# Side-chain replacements in a nanobody against yeast YDL144C

The starting design is a 122-residue nanobody, modelled across helices, strands and loops of YDL144C, an uncharacterized protein of Saccharomyces cerevisiae. All structures and binding effects here are computed, not measured.

Target: MSRILVIGAGGVGVITALSLWLKKESDVSLVVRSDYDRVLKHGYTIESCDYGRLEGWRPHHIYSSVEDAASAADNQGYNYIVVTTKNIIDGPVNSRVSNIIRPVLEKNKELHGPQLTTHILLVQNGIDIEKEIWAEFPREQYRYTVLSGIQLIGSTKIGSGHISQVGQDHLSCGAFDPQDAAAIQAANDFVRMYSNEGQNFVEFDPRVRYSRWKKLLYNAAINTSTALVGLDVPRCLEFGVNKKSTEIEVFHPAMREIIAIAASEGIIIEEEFITMFTEITRKKVFKPSMCVDCEKGQLMELEVILGNPIRIAKRNGVATPTLSILYNLLVLVQAKLKERKGLLKFDEKTATLVDE

Starting design: QVQLVESGGGLVQPGGSLRLSCAASGFTFSNFYMNWVRQPPGKGLEWVSSISSSGGETYYADSVEGRFTIIRDNDKKMVYLQMTSLKTEDTAVYYCARMYTYGSESWLFDHEGQGTQVTVSS

A model of the two together, with the target as the first chain:
Amino acid sequence: MSRILVIGAGGVGVITALSLWLKKESDVSLVVRSDYDRVLKHGYTIESCDYGRLEGWRPHHIYSSVEDAASAADNQGYNYIVVTTKNIIDGPVNSRVSNIIRPVLEKNKELHGPQLTTHILLVQNGIDIEKEIWAEFPREQYRYTVLSGIQLIGSTKIGSGHISQVGQDHLSCGAFDPQDAAAIQAANDFVRMYSNEGQNFVEFDPRVRYSRWKKLLYNAAINTSTALVGLDVPRCLEFGVNKKSTEIEVFHPAMREIIAIAASEGIIIEEEFITMFTEITRKKVFKPSMCVDCEKGQLMELEVILGNPIRIAKRNGVATPTLSILYNLLVLVQAKLKERKGLLKFDEKTATLVDE
Amino acid sequence: QVQLVESGGGLVQPGGSLRLSCAASGFTFSNFYMNWVRQPPGKGLEWVSSISSSGGETYYADSVEGRFTIIRDNDKKMVYLQMTSLKTEDTAVYYCARMYTYGSESWLFDHEGQGTQVTVSS
């Protein structure tokens, strides 16, 4: 029986834990930060289009922190670490994925040495998100694989301990390194453990890099633009000059730049996705997640969605005039959010940043 | 196993009409957006039309809007493309494809069919 630690108890994390728990093939632990006491005492209330209504639900274990999950007296080591948190690499150091998972990796190594391979599943947006893990955890010292999870789900925390899932659960899971047989096997095993026949859709993704670059067309063009202006997609399109300028001058050029960057990395993304993504969102009065995060005063996944592609473009000699403007304006929005959170301080007497 | 089987293509003259069909099996059809894409001779794939899982929302490429109509029948697990006022530039192999959509953040797009040839020539 696989031991699974789910990190992040937002809408995605809780439904991830529930799906694994329902399958009854895994020992499921969930890190529940601010809601810990409420969930410990009362469990979750879940209203799920896939899994029905549950009251008083808990996974097999809950912890108030990753450190507590790692140091628990009954911890026998985790086979899987599932990371569902936002990846804010320009945020506080303790919010970096490598720092979040380190206590578990160290404990697994202490308990089992080289005999336990830890499978790290990143259910996060963006490109190059696996590279921090490879850089921080040398393979000479740690036994692990890195897996990609692309989850398409409409699941929201609507109150303390209360989850509403209105969008059906779809998960694509694959290996970041397509040459890593252990990672491929672990991804297929996770698909099996997550699948609840007839209740969700789960598939193995043999082309993780392609899938992430394709998703980035939408994230880098539309999520970013809507976050910058605080509008849903239909408003962005209708408010444009002649109802056309947003798609013609912003969305489509940004997507073409992503396609060009992906091509410079040997990944061919079909141009039909430019038109398709624009048209199928035209009538959906819905704000993308980056826009929602910004409105809630939360930091954005700016670097993994825009910063990383732009760095690849610079390295490969690909021009990104549209993405670069979006990125630099959103850097200012991110700084404003950081200032409001006390993570950045501006000295108004000198008109300069206070040294960090 | 997921299967998408296209049919209804043929040779027509400009201004003519055709109705393409797509029979779906091996998945929960009513959970997916369904799409038509086409591949003109010597060119890449072009998106043609999409229909929401309920059928309540339809989307069209500019080049076909007003001439083509996408329809679905969830009971029969069928998608149709009603084509009218056909032009020579509509000549292509047409494919049916499914796509999962929820929210605006990510999309999966796949197809399994062989396609159906539409040829518009005088």

Numbering runs sequentially along each chain, not by an antibody scheme. The binder's Tyr100 and Tyr102 lie against the target's strands around Leu152 and Val166, Met99 rests on a helix, and Tyr33 reaches the target's Lys284.

## Glutamate 105 to phenylalanine

The binder's Glu105 hydrogen-bonds to the target's Ser289. The predicted effect of phenylalanine here is a looser hold. No reliable pose emerges, so loss of the polar contact is only a possible cause.

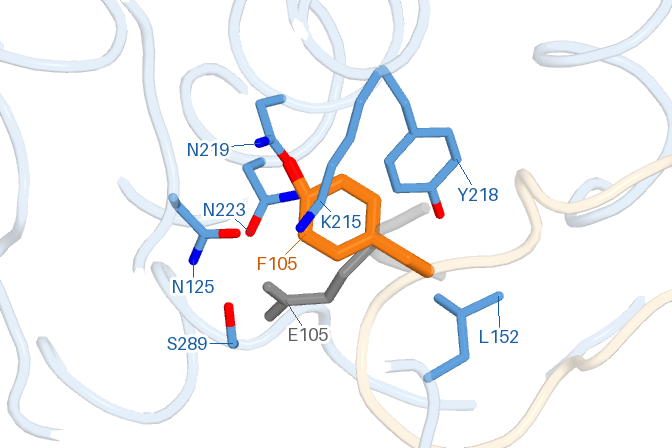
Glutamate 105 to phenylalanine, with the old side chain gray, the new one orange, and target residues including Lys215, Tyr218 and Ser289 blue. Each close-up shows one of several predicted models, with close polar atoms joined by dashes; some don't hold up in repeat predictions, and the text doesn't count them.

## Tyrosine 33 to methionine

Tyr33 lies against the target's Lys284 and hydrogen-bonds to it. With methionine installed, the nanobody is predicted to be an inferior binder. Its placement is uncertain, but a flexible chain may support the lysine less well than a ring.

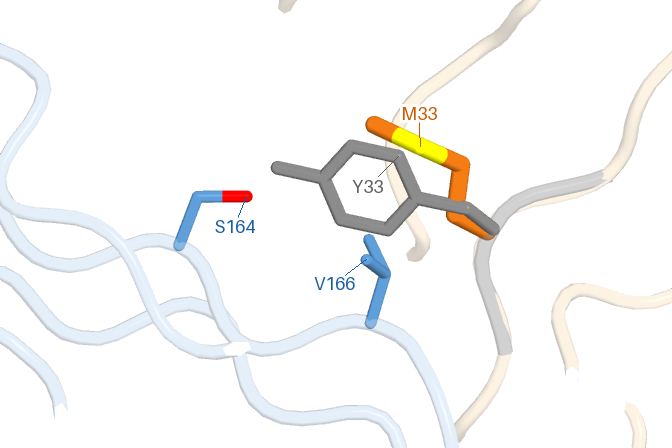
Tyrosine 33 to methionine near target Ser164 and Val166, with the old binder laid onto the new pose.

## Tyrosine 33 to tryptophan

Tryptophan replaces the same partner of the target's Lys284. It is expected to make binding stronger, and this mutant becomes the running best. Trp33 loses the hydrogen bond but touches both Ile280 and Lys284, while the binder's Glu105 gains a salt bridge to the target's Lys215. A broad aromatic face probably matters more here than a hydroxyl.

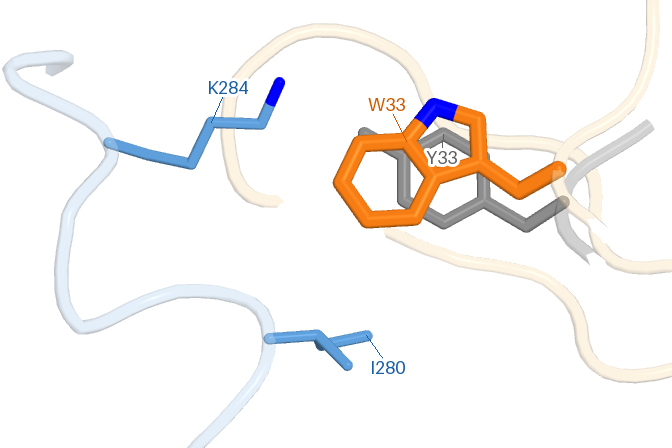
Tyrosine 33 to tryptophan, with target Ile280 and Lys284.

## Methionine 99 to valine

Met99 rests on the target's Met276 and Ile280. For valine, the predicted outcome is a large loss of affinity. The model settles on no dependable pose; a short, branched side chain may lack the necessary reach.

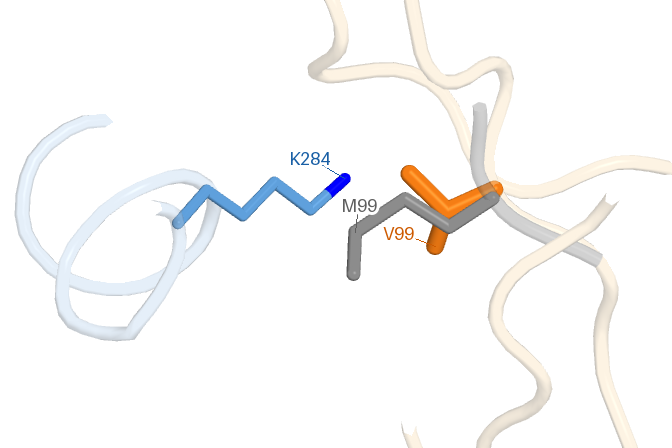
Methionine 99 to valine near target Lys284, with the old binder laid onto the new pose.

## Methionine 99 to glutamate

Glutamate puts a charge where methionine meets the target's Met276 and Ile280. Computed binding is far better than that of the running best, and the replacement is kept. Glu99 forms a salt bridge with the target's Lys284, and the pose shifts, with the binder's Glu57 losing its own bridge to that lysine. Glutamate seems to combine methionine's reach with a complementary charge.

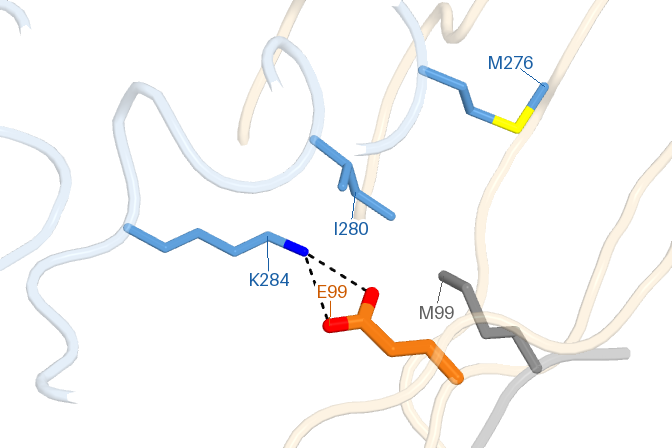
Methionine 99 to glutamate, with target Met276, Ile280 and Lys284.

## Serine 50 to phenylalanine and tyrosine 102 to glutamine

Ser50 hydrogen-bonds to the target's Lys284, and Tyr102 covers its Val166 and Gly167. Changing both leaves the modelled hold much looser. Phe50 touches the lysine without a hydrogen bond, while Gln102 bonds to the target backbone at Ile153 and Gly154. Depriving the lysine of a polar partner may be costly, but either replacement could be responsible.

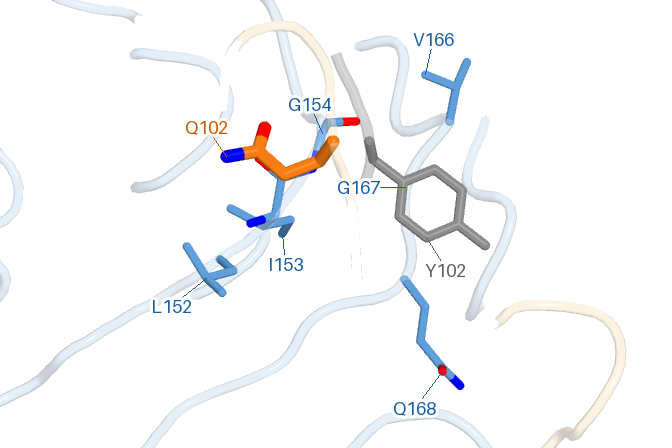
Tyrosine 102 to glutamine, with target Ile153, Gly154, Val166 and Gly167.

## Phenylalanine 32 to tyrosine and leucine 108 to glutamate

Phe32 grazes the target's His170, and Leu108 sits against its Met276 and Ile280. With both replacements installed, predicted binding is far inferior. In a shifted pose, Tyr32 meets the target's Gln168 and Glu108 its Leu152. A carboxylate probably suits the nonpolar helix face poorly, since burying it costs hydration.

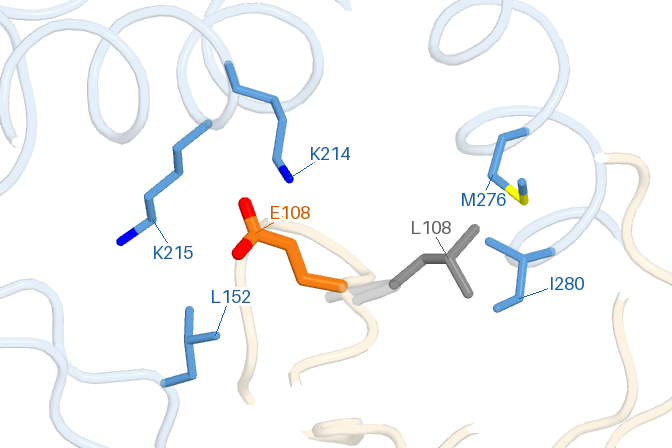
Leucine 108 to glutamate, with target Leu152, Met276 and Ile280.

## Phenylalanine 32 to tryptophan and aspartate 110 to glutamate

Phe32 only brushes the target's His170, whereas Asp110 forms a salt bridge with its Lys214. Enlarging both is expected to make binding much weaker. Without a trustworthy pose, contacts cannot explain the loss.

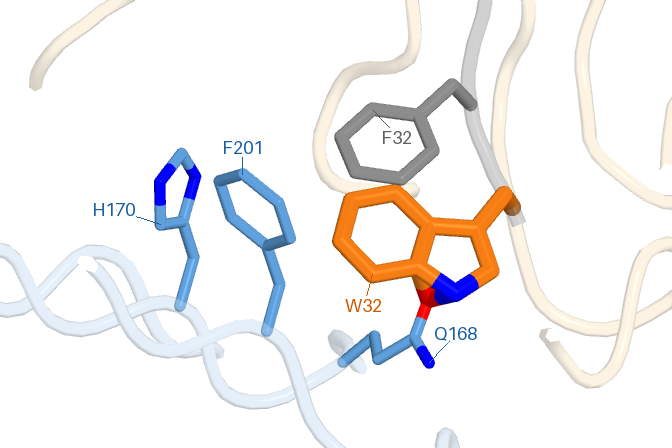
Phenylalanine 32 to tryptophan, with target Gln168, His170 and Phe201.

## Phenylalanine 32 to tyrosine and leucine 108 to phenylalanine

Again Phe32 starts at the edge of the target's His170, and Leu108 on its Met276 and Ile280. The predicted outcome is a gain of affinity, and both replacements are carried forward. Tyr32 lies against His170 and hydrogen-bonds to it, while Phe108 nestles among the target's Tyr218, Phe277 and Ile280. The earlier Tyr32 mutant differs only at 108, so phenylalanine outperforms glutamate there, probably by matching this nonpolar, aromatic patch. The gain over the previous running best belongs to the pair.

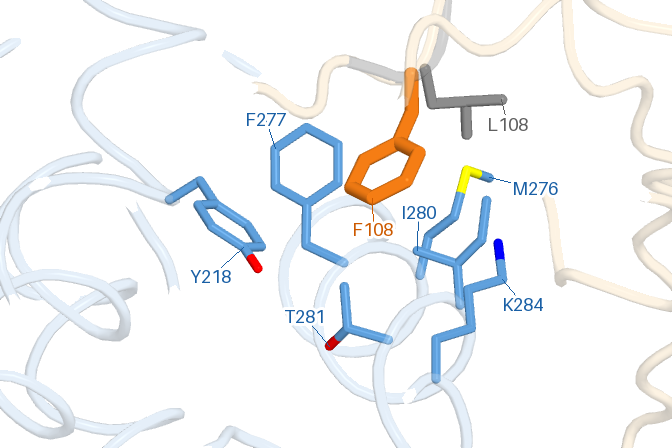
Leucine 108 to phenylalanine, with target Tyr218, Phe277 and Ile280.

## Asparagine 31 to tyrosine and tyrosine 100 to phenylalanine

Asn31 hydrogen-bonds to the target's Gln168, and Tyr100 to its backbone at Leu152, Ile153, Gly154 and Gln168. After both replacements, computed binding is worse than that of the running best. Tyr31 finds the backbone of the target's Cys49; Phe100 still touches Leu152 and Ile153 but makes none of the old hydrogen bonds. The missing hydroxyl is a plausible cause, though it is not tested alone.

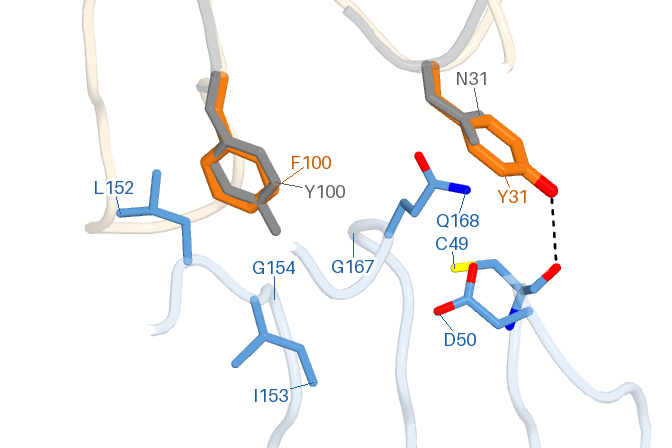
Tyrosine 100 to phenylalanine and asparagine 31 to tyrosine, with target Cys49, Leu152, Ile153 and Gln168.

## Tyrosine 100 to tryptophan

Here Tyr100, with its bonds to the target backbone, changes alone. The predicted hold is far looser. Trp100 contacts the target's Leu152, Gln168, His170 and Phe201, but the backbone bonds vanish and the pose shifts. Extra ring surface apparently cannot replace tyrosine's polar fit.

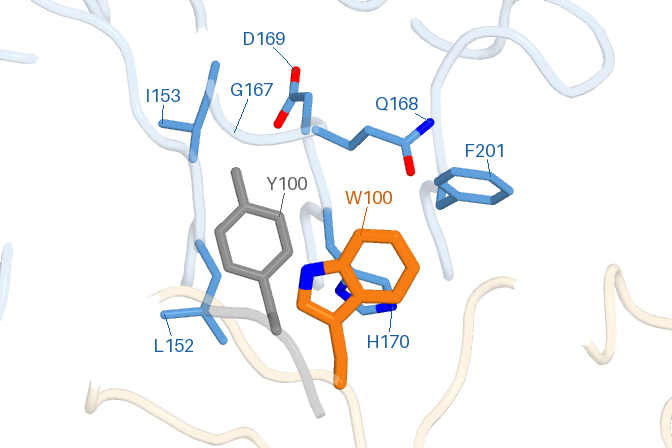
Tyrosine 100 to tryptophan, with target Leu152, Gln168, His170 and Phe201.

## Tryptophan 107 to valine

Trp107 spans the target's Leu152, Lys214, Lys215 and Phe277. With valine installed, the mutant is predicted to be a roughly equivalent binder, and the running best keeps tryptophan. Val107 retains only Leu152, suggesting that the other contacts add little or that small adjustments elsewhere compensate.

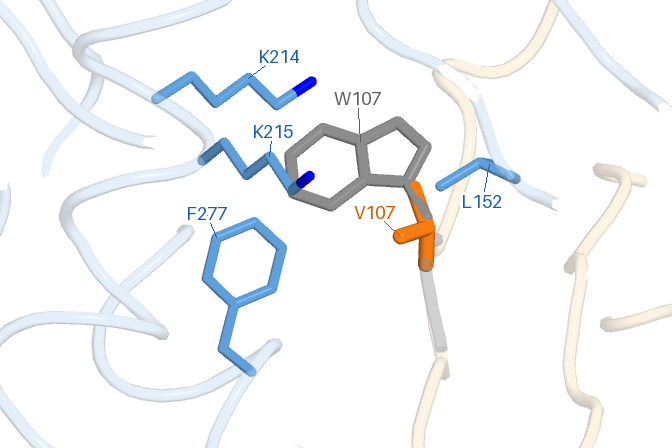
Tryptophan 107 to valine, with target Leu152, Lys214, Lys215 and Phe277.

## Glutamate 99 to methionine and phenylalanine 108 to leucine

Glu99 pairs with the target's Lys284, and Phe108 contacts its Tyr218, Phe277 and Ile280. Restoring both starting residues is expected to weaken binding greatly. The pose shifts, with Met99 on the target's Met276 and Ile280, and Leu108 on its Phe273 and Met276. Losing the salt bridge and the aromatic packing together is the likely cost.

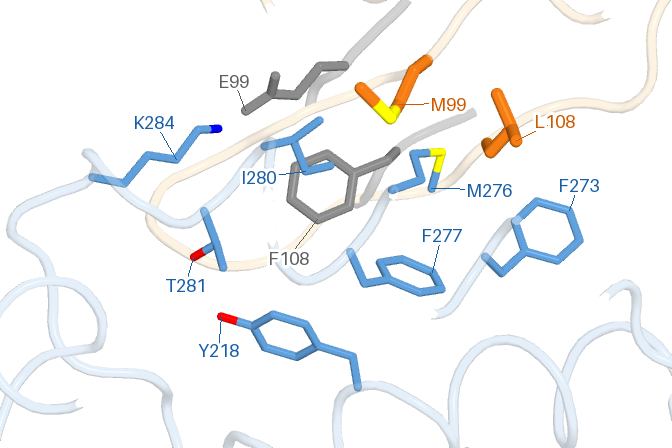
Phenylalanine 108 to leucine and glutamate 99 to methionine, with target Tyr218, Met276, Phe277 and Lys284.

## Serine 50 to tyrosine and tyrosine 100 to valine

Ser50 hydrogen-bonds to the target's Lys284, and Tyr100 to its backbone. The predicted outcome of replacing both is a large loss of affinity. In an altered pose, Tyr50 leans on the lysine and Val100 on the target's Leu152 and His170. Neither keeps its hydrogen bonds, which may explain the result.

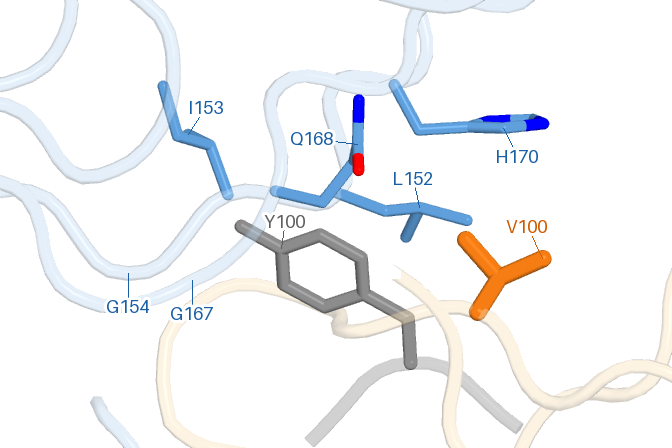
Tyrosine 100 to valine, with target Leu152, Ile153, Gly154 and His170.

## The resulting design and what the target wants

The best design overall carries Tyr32, Trp33, Glu99 and Phe108. It is predicted to bind far better than the start, and its interface is modelled with confidence.

Final design: QVQLVESGGGLVQPGGSLRLSCAASGFTFSNYWMNWVRQPPGKGLEWVSSISSSGGETYYADSVEGRFTIIRDNDKKMVYLQMTSLKTEDTAVYYCAREYTYGSESWFFDHEGQGTQVTVSS

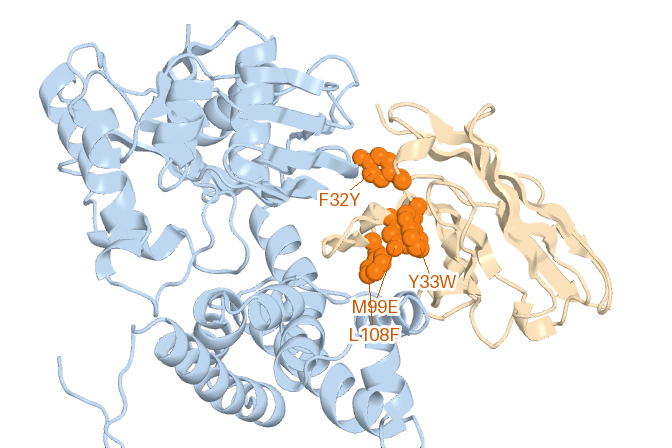
The whole complex, with the target pale blue, the binder pale orange, and side chains that differ from the start as orange spheres.

The predictions favor a binder that surrounds the target's Lys284 with glutamate at 99, a broad aromatic ring at 33 and, less certainly, a small hydrogen-bonding residue at 50. They favor tyrosine at 100 to engage the target backbone, and phenylalanine at 108 against the helices, together with tyrosine at 32 beside the target's His170. Position 107 tolerates the much smaller valine.

They disfavor methionine at 33, valine at 99, tryptophan at 100, phenylalanine at 105 and negative charge at 108. Bulky rings at 50, glutamine at 102, and tryptophan at 32 with glutamate at 110 also look unfavorable, although that evidence comes only from paired replacements.